Target, a HEAT repeat domain-containing protein from Anabaena variabilis: GTEAAIPGLLELLKDSESNVRSSAAFALVRIGTEAAIPGLLELLKDSESNVRSSAAFALGNIGTEAAIPGLLELLKDSESNVRSSAAFALVRIGTEAAIPGLLELLKDSESNVRSSAAFALG

Starting binder, a nanobody numbered sequentially along its chain: QVQLQESGGGLVQAGGSLRLSCKASGITVRRYQMTWYRQAPGKERELVALIVFGNLTFTVDSVKGRFTISRDNVQNTVYLEMNNLKPEDTAVYYCNAEPYRSREEYWGQGTQVTVSS

Co-folded model of the target and the binder:
Amino acid sequence: GTEAAIPGLLELLKDSESNVRSSAAFALVRIGTEAAIPGLLELLKDSESNVRSSAAFALGNIGTEAAIPGLLELLKDSESNVRSSAAFALVRIGTEAAIPGLLELLKDSESNVRSSAAFALG
Amino acid sequence: QVQLQESGGGLVQAGGSLRLSCKASGITVRRYQMTWYRQAPGKERELVALIVFGNLTFTVDSVKGRFTISRDNVQNTVYLEMNNLKPEDTAVYYCNAEPYRSREEYWGQGTQVTVSS
């Protein structure tokens, strides 16, 4: 990614269309700029699951401990892809705080989530 | 020694399809974030799609619905299924592997995809 695009991408995190918010979060993944952290933290509570999932992934790649509380909540998200994205992000950050939530995911109703939890704990 | 070997590129007409493969050795693709990047002439390398544990995938909006990333843990291979190709998809496509708990990356040598109008 190019640093010249960062201001525009940060504005797109607030776009009215969920696909745009998700794409902006995804574009910021490779850049890894701390400037994205506040906007991405807000997107962890977005109404659309694709946005929450993309924001979790982006924050995991940045590696900020600021994301831990929001990511822990997403381990209990209604959508399985969001729970898996939160597990991934917490592994990238490397926090023991995730262990209790990951242990609960070993009993998750979805096999993809149970597999993600087992991998994350392993 | 880690090696990533891309294959499956070539020349195709617009609207056509290709399937790229990235065969890994020295690592287990299941334990890595696996990403396809592309680089068109004169442009920066850009992320296209990636897959992480739990078969969680992400794709960029410009190829969403046309490209699908997947992996085969038995064959230790990651795929990029490319449908409805357009001339702007012309690029060298690179496979990348990054472990979840460190930032050490491995790259393949790339495979050329050329889409003629």

The site lay across the target's repeated helices, where Phe26, Phe57, Phe88 and Phe119 offered nonpolar surface, flanked by serines, asparagines and the charged Arg30 and Arg92. The nanobody covered it with its three CDR loops and part of its framework. All structures and changes in binding described here were computed, not measured. Each variant was compared with the template, the best design up to that point, which was initially the starting binder.

## Variant 1: position 98

Lysine in place of Glu98, in CDR3, was computed to be negative for binding. The glutamate had formed a salt bridge with target Arg92. Lysine hydrogen-bonded to target Asn61 but brought a like charge against Arg92, a likely source of repulsion. Binder Glu105 also lost its salt bridge to target Arg30.

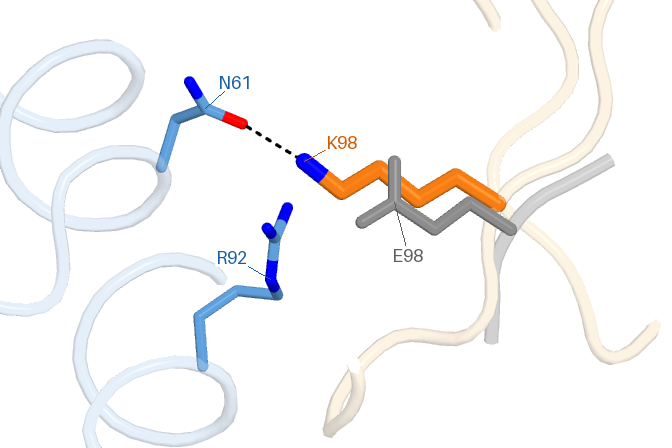
Lysine in place of Glu98 near target Asn61 and Arg92, with the old side chain gray, the new one orange and target residues blue. Throughout, dashed lines are the polar contacts of just the one model drawn; only those that persist from model to model count as bonds in the text.

## Variant 2: position 103

With glutamine in place of Arg103, in CDR3, the binder was predicted to associate less readily than the template. Although close to the positive target Arg92, the arginine had hydrogen-bonded to the backbone of target Asn61. Glutamine found no lasting partner, and the binder's Glu105 salt bridge disappeared. These losses apparently outweighed any relief of repulsion.

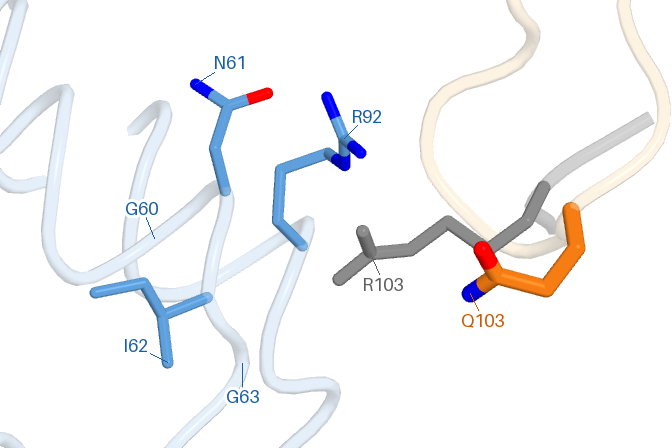
Glutamine in place of Arg103, with target Gly60, Asn61, Ile62, Gly63 and Arg92.

## Variant 3: positions 52, 58 and 100

The binder bearing threonine in place of Val52, methionine in place of Phe58 and glutamine in place of Tyr100 was predicted to engage far less tightly. The original residues had together covered the target's exposed phenylalanines. No reliable complex emerged, so the loss of nonpolar packing was only a plausible cause.

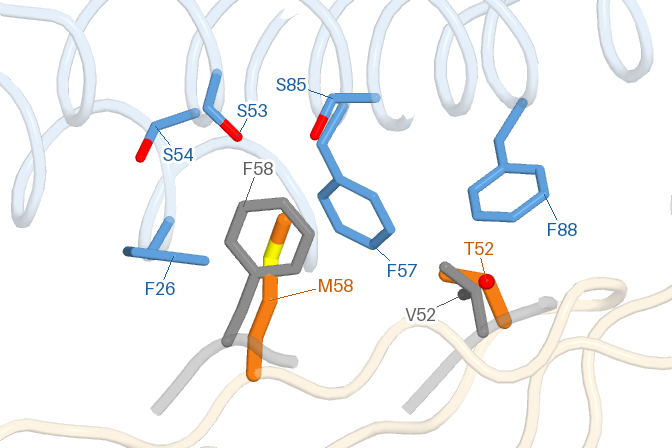
Methionine in place of Phe58 and threonine in place of Val52, with target Phe26, Phe57 and Phe88.

## Variant 4: positions 54, 102 and 103

For asparagine in place of Gly54, tryptophan in place of Ser102 and asparagine in place of Arg103, expected affinity was much lower. The glycine and serine had only grazed the target, while the arginine had bonded to its backbone. The variant could not be positioned reliably, and the edits' effects were inseparable.

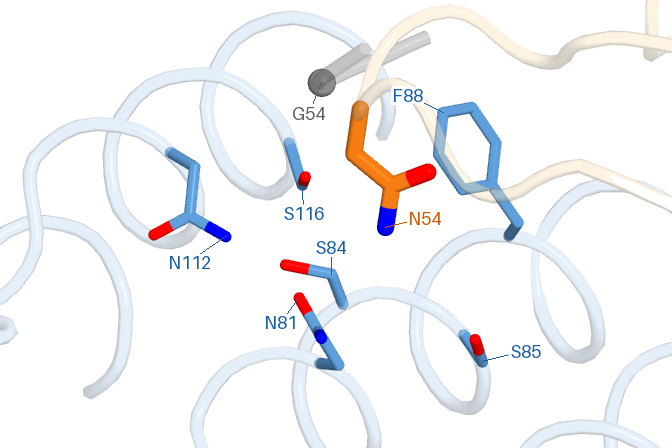
Asparagine in place of Gly54, with target residues including Phe88, Asn112 and Ser116.

## Variant 5: positions 58, 100 and 105

Glutamate in place of Phe58, glutamine in place of Tyr100 and alanine in place of Glu105 severely hurt predicted binding. The edits removed aromatic rings that had lain against the target's phenylalanines, along with the acidic partner of target Arg30. Any could have mattered, since no dependable binding arrangement was found.

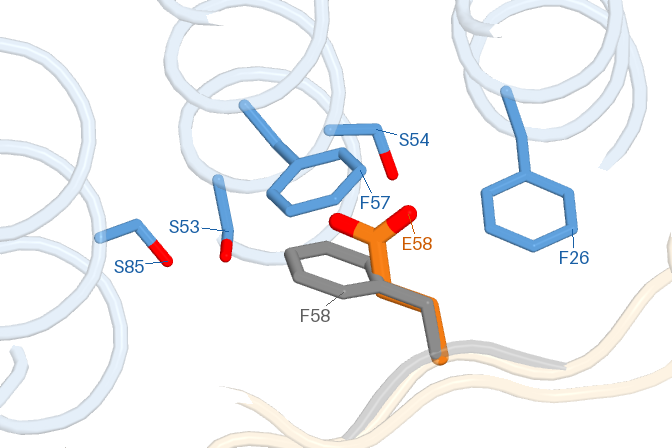
Glutamate in place of Phe58, overlaid on the template's pose, with target Phe26, Ser53 and Phe57.

## Variant 6: positions 53, 54 and 100

Asparagine in place of Phe53, threonine in place of Gly54 and leucine in place of Tyr100 were together computed to be unfavorable. The CDR2 phenylalanine had rested against target Ala87, Phe88, Val91, Ser116 and Phe119, whereas neither new CDR2 residue held a contact. Leucine retained packing but lost the backbone hydrogen bond to target Arg92. Uncovering the nonpolar patch probably contributed.

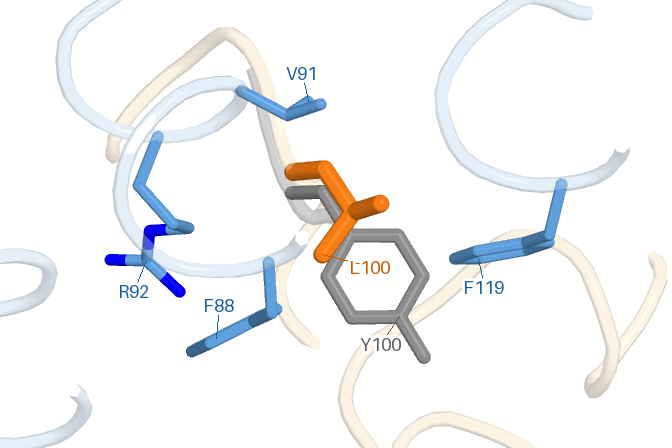
Leucine in place of Tyr100, with target Phe88, Val91, Arg92 and Phe119.

## Variant 7: positions 53, 54 and 56

With threonine in place of Phe53, alanine in place of Gly54 and proline in place of Leu56, modelled association was much poorer. Besides the phenylalanine's packing, the leucine's contacts with target Asn81, Ser84 and Ser85 were at stake. Proline might also have distorted CDR2, but no trustworthy complex was available to show this.

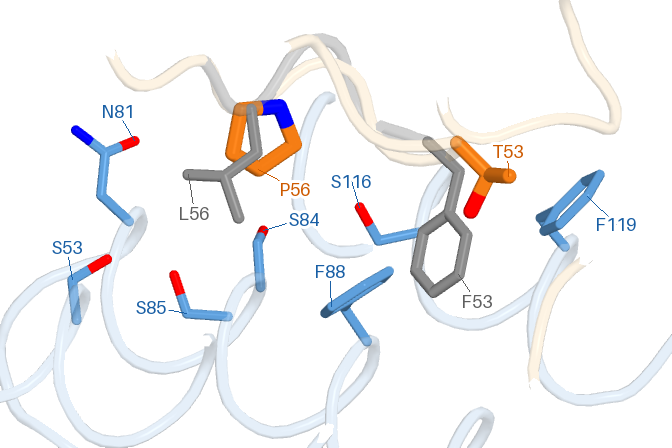
Threonine in place of Phe53 and proline in place of Leu56, overlaid on the template's pose, with target Ser84, Ser85, Phe88 and Phe119.

## Variant 8: position 103

The binder bearing glycine in place of Arg103 was predicted to hold the target less tightly. As with glutamine, the bond to target Asn61 and the binder's Glu105 salt bridge both vanished, despite new framework contacts with target Ser23 and Arg30. The repetition suggested that the arginine helped seat this end of CDR3.

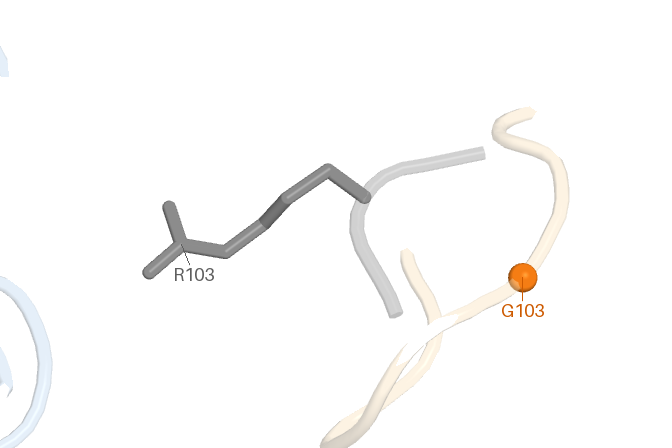
Glycine in place of Arg103, with the template overlaid on the new pose and no target residue near enough to draw.

## Variant 9: position 101

For asparagine in place of Arg101, in CDR3, predicted affinity was lower. The long arginine had lain against target Val91 and hydrogen-bonded to the backbone of target Ala120. Asparagine, presumably too short, did neither, and new hydrogen bonds from binder Pro99 and Arg103 did not compensate.

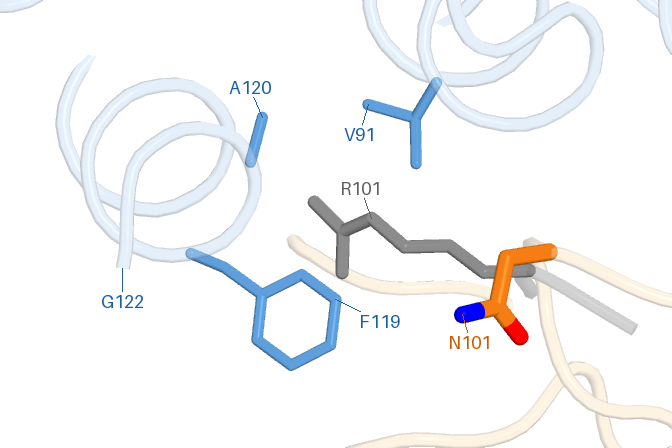
Asparagine in place of Arg101, with target Val91, Phe119, Ala120 and Gly122.

## Variant 10: positions 30, 54 and 102

Valine in place of Arg30, glutamate in place of Gly54 and aspartate in place of Ser102 helped predicted binding. All three original binder residues had been marginal to the interface. In CDR1, valine now packed against target Phe119; in CDR2, glutamate reached target Ser115 and Phe119. Aspartate still only brushed target Arg92. Fuller coverage of Phe119 plausibly outweighed some lost packing by binder Phe53 and Leu56, though no edit could be credited alone. This variant became the template.

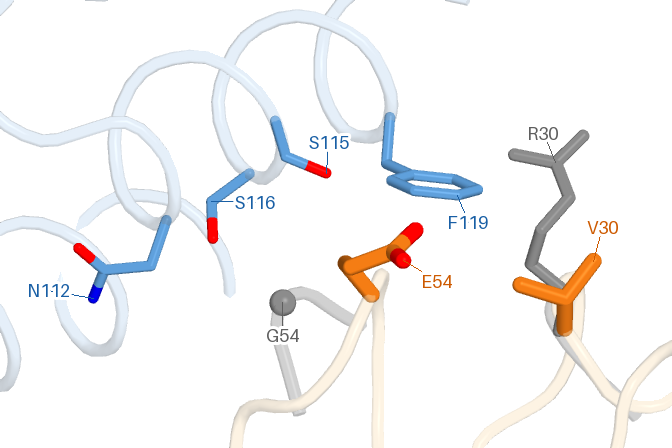
Glutamate in place of Gly54 and valine in place of binder Arg30, with target Asn112, Ser115, Ser116 and Phe119.

## Variant 11: positions 54, 58 and 100

Tyrosine in place of Glu54, tyrosine in place of Phe58 and isoleucine in place of Tyr100 were computed to be strongly negative for binding. Binder Tyr58 added hydrogen bonds to target Ser53 and Ser85, and the isoleucine packed broadly. However, binder positions 54 and 30 both lost target Phe119. That may have mattered, but the contacts did not fully explain so large a decline.

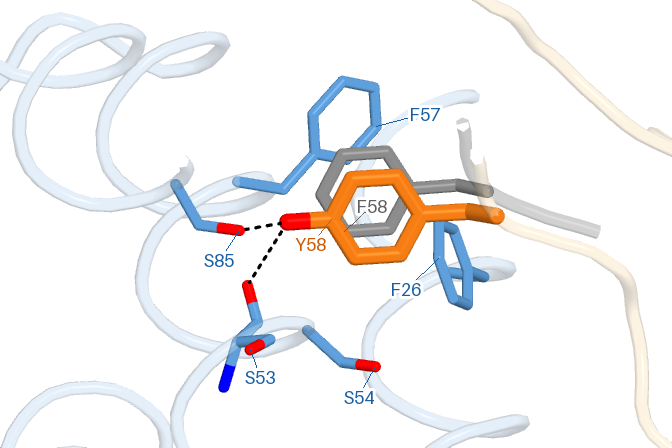
Tyrosine in place of Phe58, with target Phe26, Ser53, Phe57 and Ser85.

## Variant 12: position 102

With serine in place of Asp102, the binder was predicted to associate more readily. Aspartate had scarcely met target Arg92 despite their opposite charges. The restored serine hydrogen-bonded to that arginine through its backbone, and binder Arg101 gained a bond to the backbone of target Gly122. A small neutral residue seemed to suit the loop better. This variant became the template, retaining Val30 and Glu54.

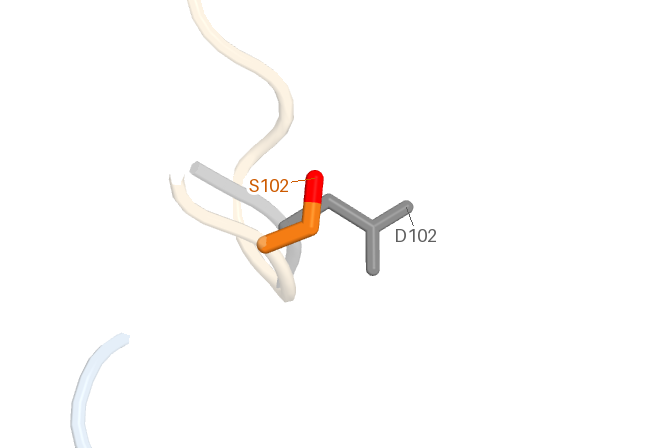
Serine in place of Asp102, with no target residue near enough to draw.

## Variant 13: positions 55, 58 and 102

The binder bearing aspartate in place of Asn55, tyrosine in place of Phe58 and aspartate in place of Ser102 was expected to engage less tightly. Position 55 gained only a glancing contact with target Asn112, position 58 lost target Ser53, and position 102 lost its bond to target Arg92. The last edit undid the preceding improvement, so it might alone have accounted for the decline.

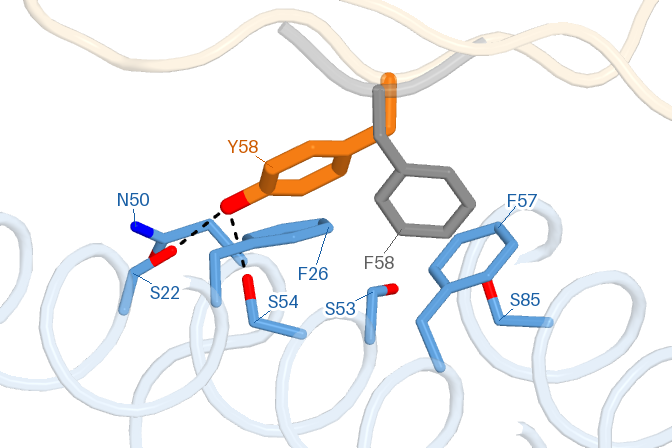
Tyrosine in place of Phe58, with target residues including Phe26, Ser53 and Phe57.

## Variant 14: position 102

For tryptophan in place of Ser102, computed affinity was lower. The large ring found no stable contact, and both the backbone bond to target Arg92 and binder Arg101's bond to target Gly122 were lost. As with aspartate, the cost seemed to lie in how the loop sat.

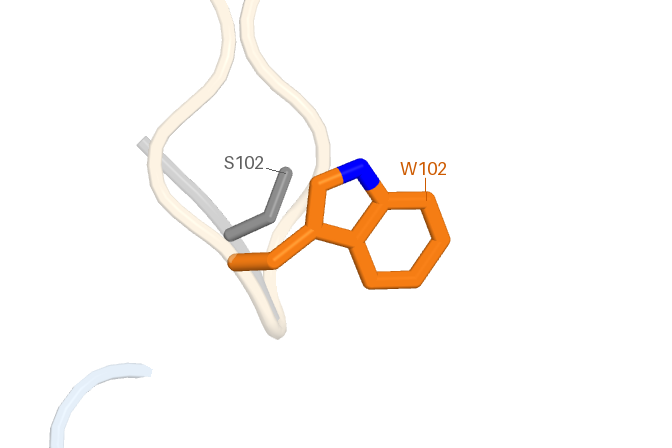
Tryptophan in place of Ser102, with no target residue near enough to draw.

## Variant 15: position 53

Leucine in place of Phe53 badly hurt predicted binding. It still touched target Phe88, Ser116 and Phe119, but no longer Ala87 or Ala120. Binder Gln33 and Asp61 also lost hydrogen bonds. Hydrophobicity alone was apparently insufficient, and the broad, flat ring probably filled this patch better.

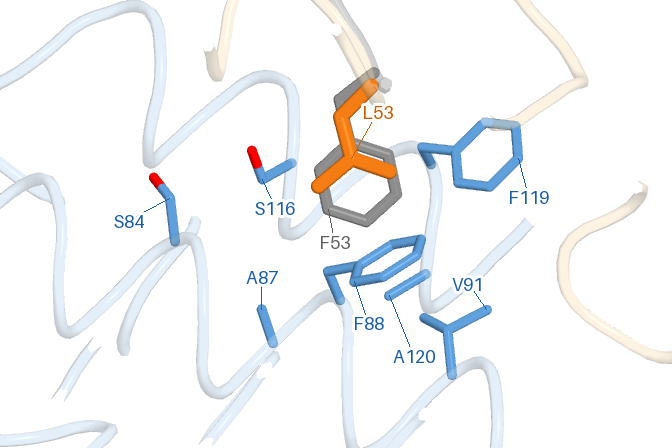
Leucine in place of Phe53, with target Ala87, Phe88, Ser116, Phe119 and Ala120.

## Variant 16: position 54

Tryptophan in place of Glu54 was computed to be strongly unfavorable. In the template, glutamate had hydrogen-bonded to target Ser115 and lain against target Phe119; tryptophan merely packed on the serine. Binder Val30 lost Phe119 too, as it had in the Tyr54 variant, suggesting that a bulky ring here disturbed neighboring packing.

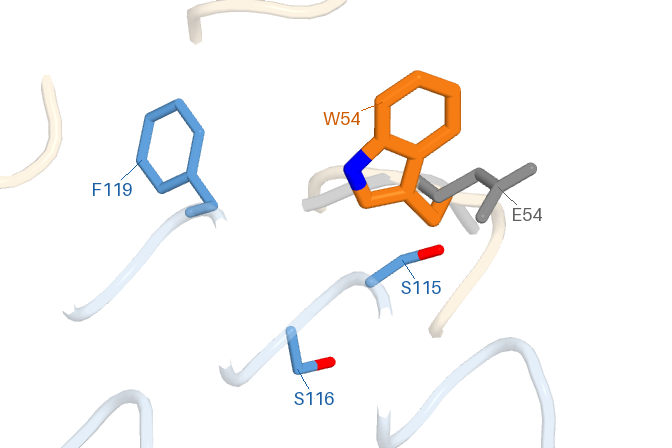
Tryptophan in place of Glu54, with target Ser115, Ser116 and Phe119.

## Variant 17: position 50

With alanine in place of Leu50, in CDR2, the binder was predicted to associate far more readily. Alanine kept the leucine's contact with target Phe57, while binder Phe58 gained packing on target Ser85 and binder Asp61 a hydrogen bond to target Ser22. The smaller side chain may have let the surfaces settle closer together. The edit was kept.

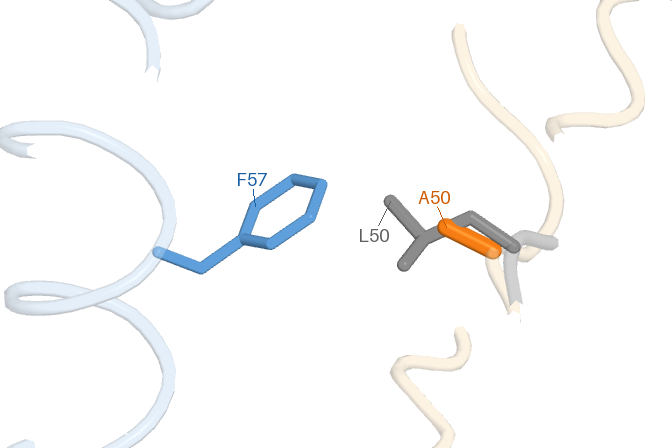
Alanine in place of Leu50, with target Phe57.

## The design and its lessons

The best design overall was this variant: QVQLQESGGGLVQAGGSLRLSCKASGITVVRYQMTWYRQAPGKERELVAAIVFENLTFTVDSVKGRFTISRDNVQNTVYLEMNNLKPEDTAVYYCNAEPYRSREEYWGQGTQVTVSS

It differed from the starting binder by Val30, Ala50 and Glu54, and was predicted to bind far better, with a confidently modelled interface.

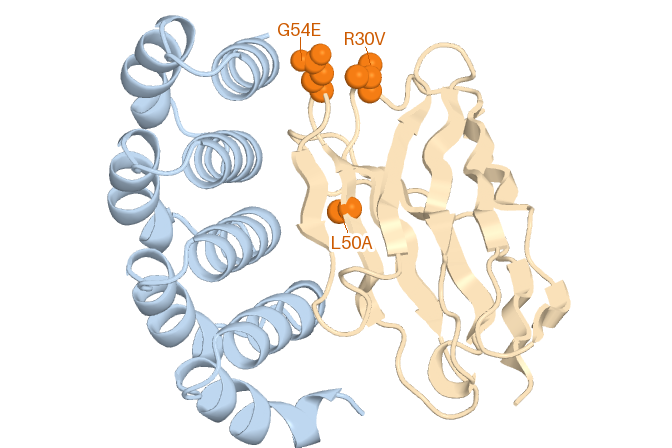
The final complex, with the target pale blue, the binder pale orange and side chains differing from the start as orange spheres.

The predictions favored nonpolar cover over the target's phenylalanines. Binder Phe53 was best left aromatic against target Phe88 and Phe119. Binder Phe58 and Tyr100 also belonged to this cover, although they were changed only in combination with other edits. Fit counted for more than bulk: a small residue was favored at binder position 50, against target Phe57, and Val30 with the slender, polar Glu54 was favored around target Phe119 and Ser115.

In CDR3, the predictions favored an acid at position 98 facing target Arg92, long arginines at 101 and 103 reaching the target's backbone, and serine at 102, with Glu105 remaining paired with target Arg30. They disfavored a positive charge at binder position 98, shorter residues at 101 or 103, aspartate at 102, bulky rings at 54 or 102, and stripping several packing side chains at once.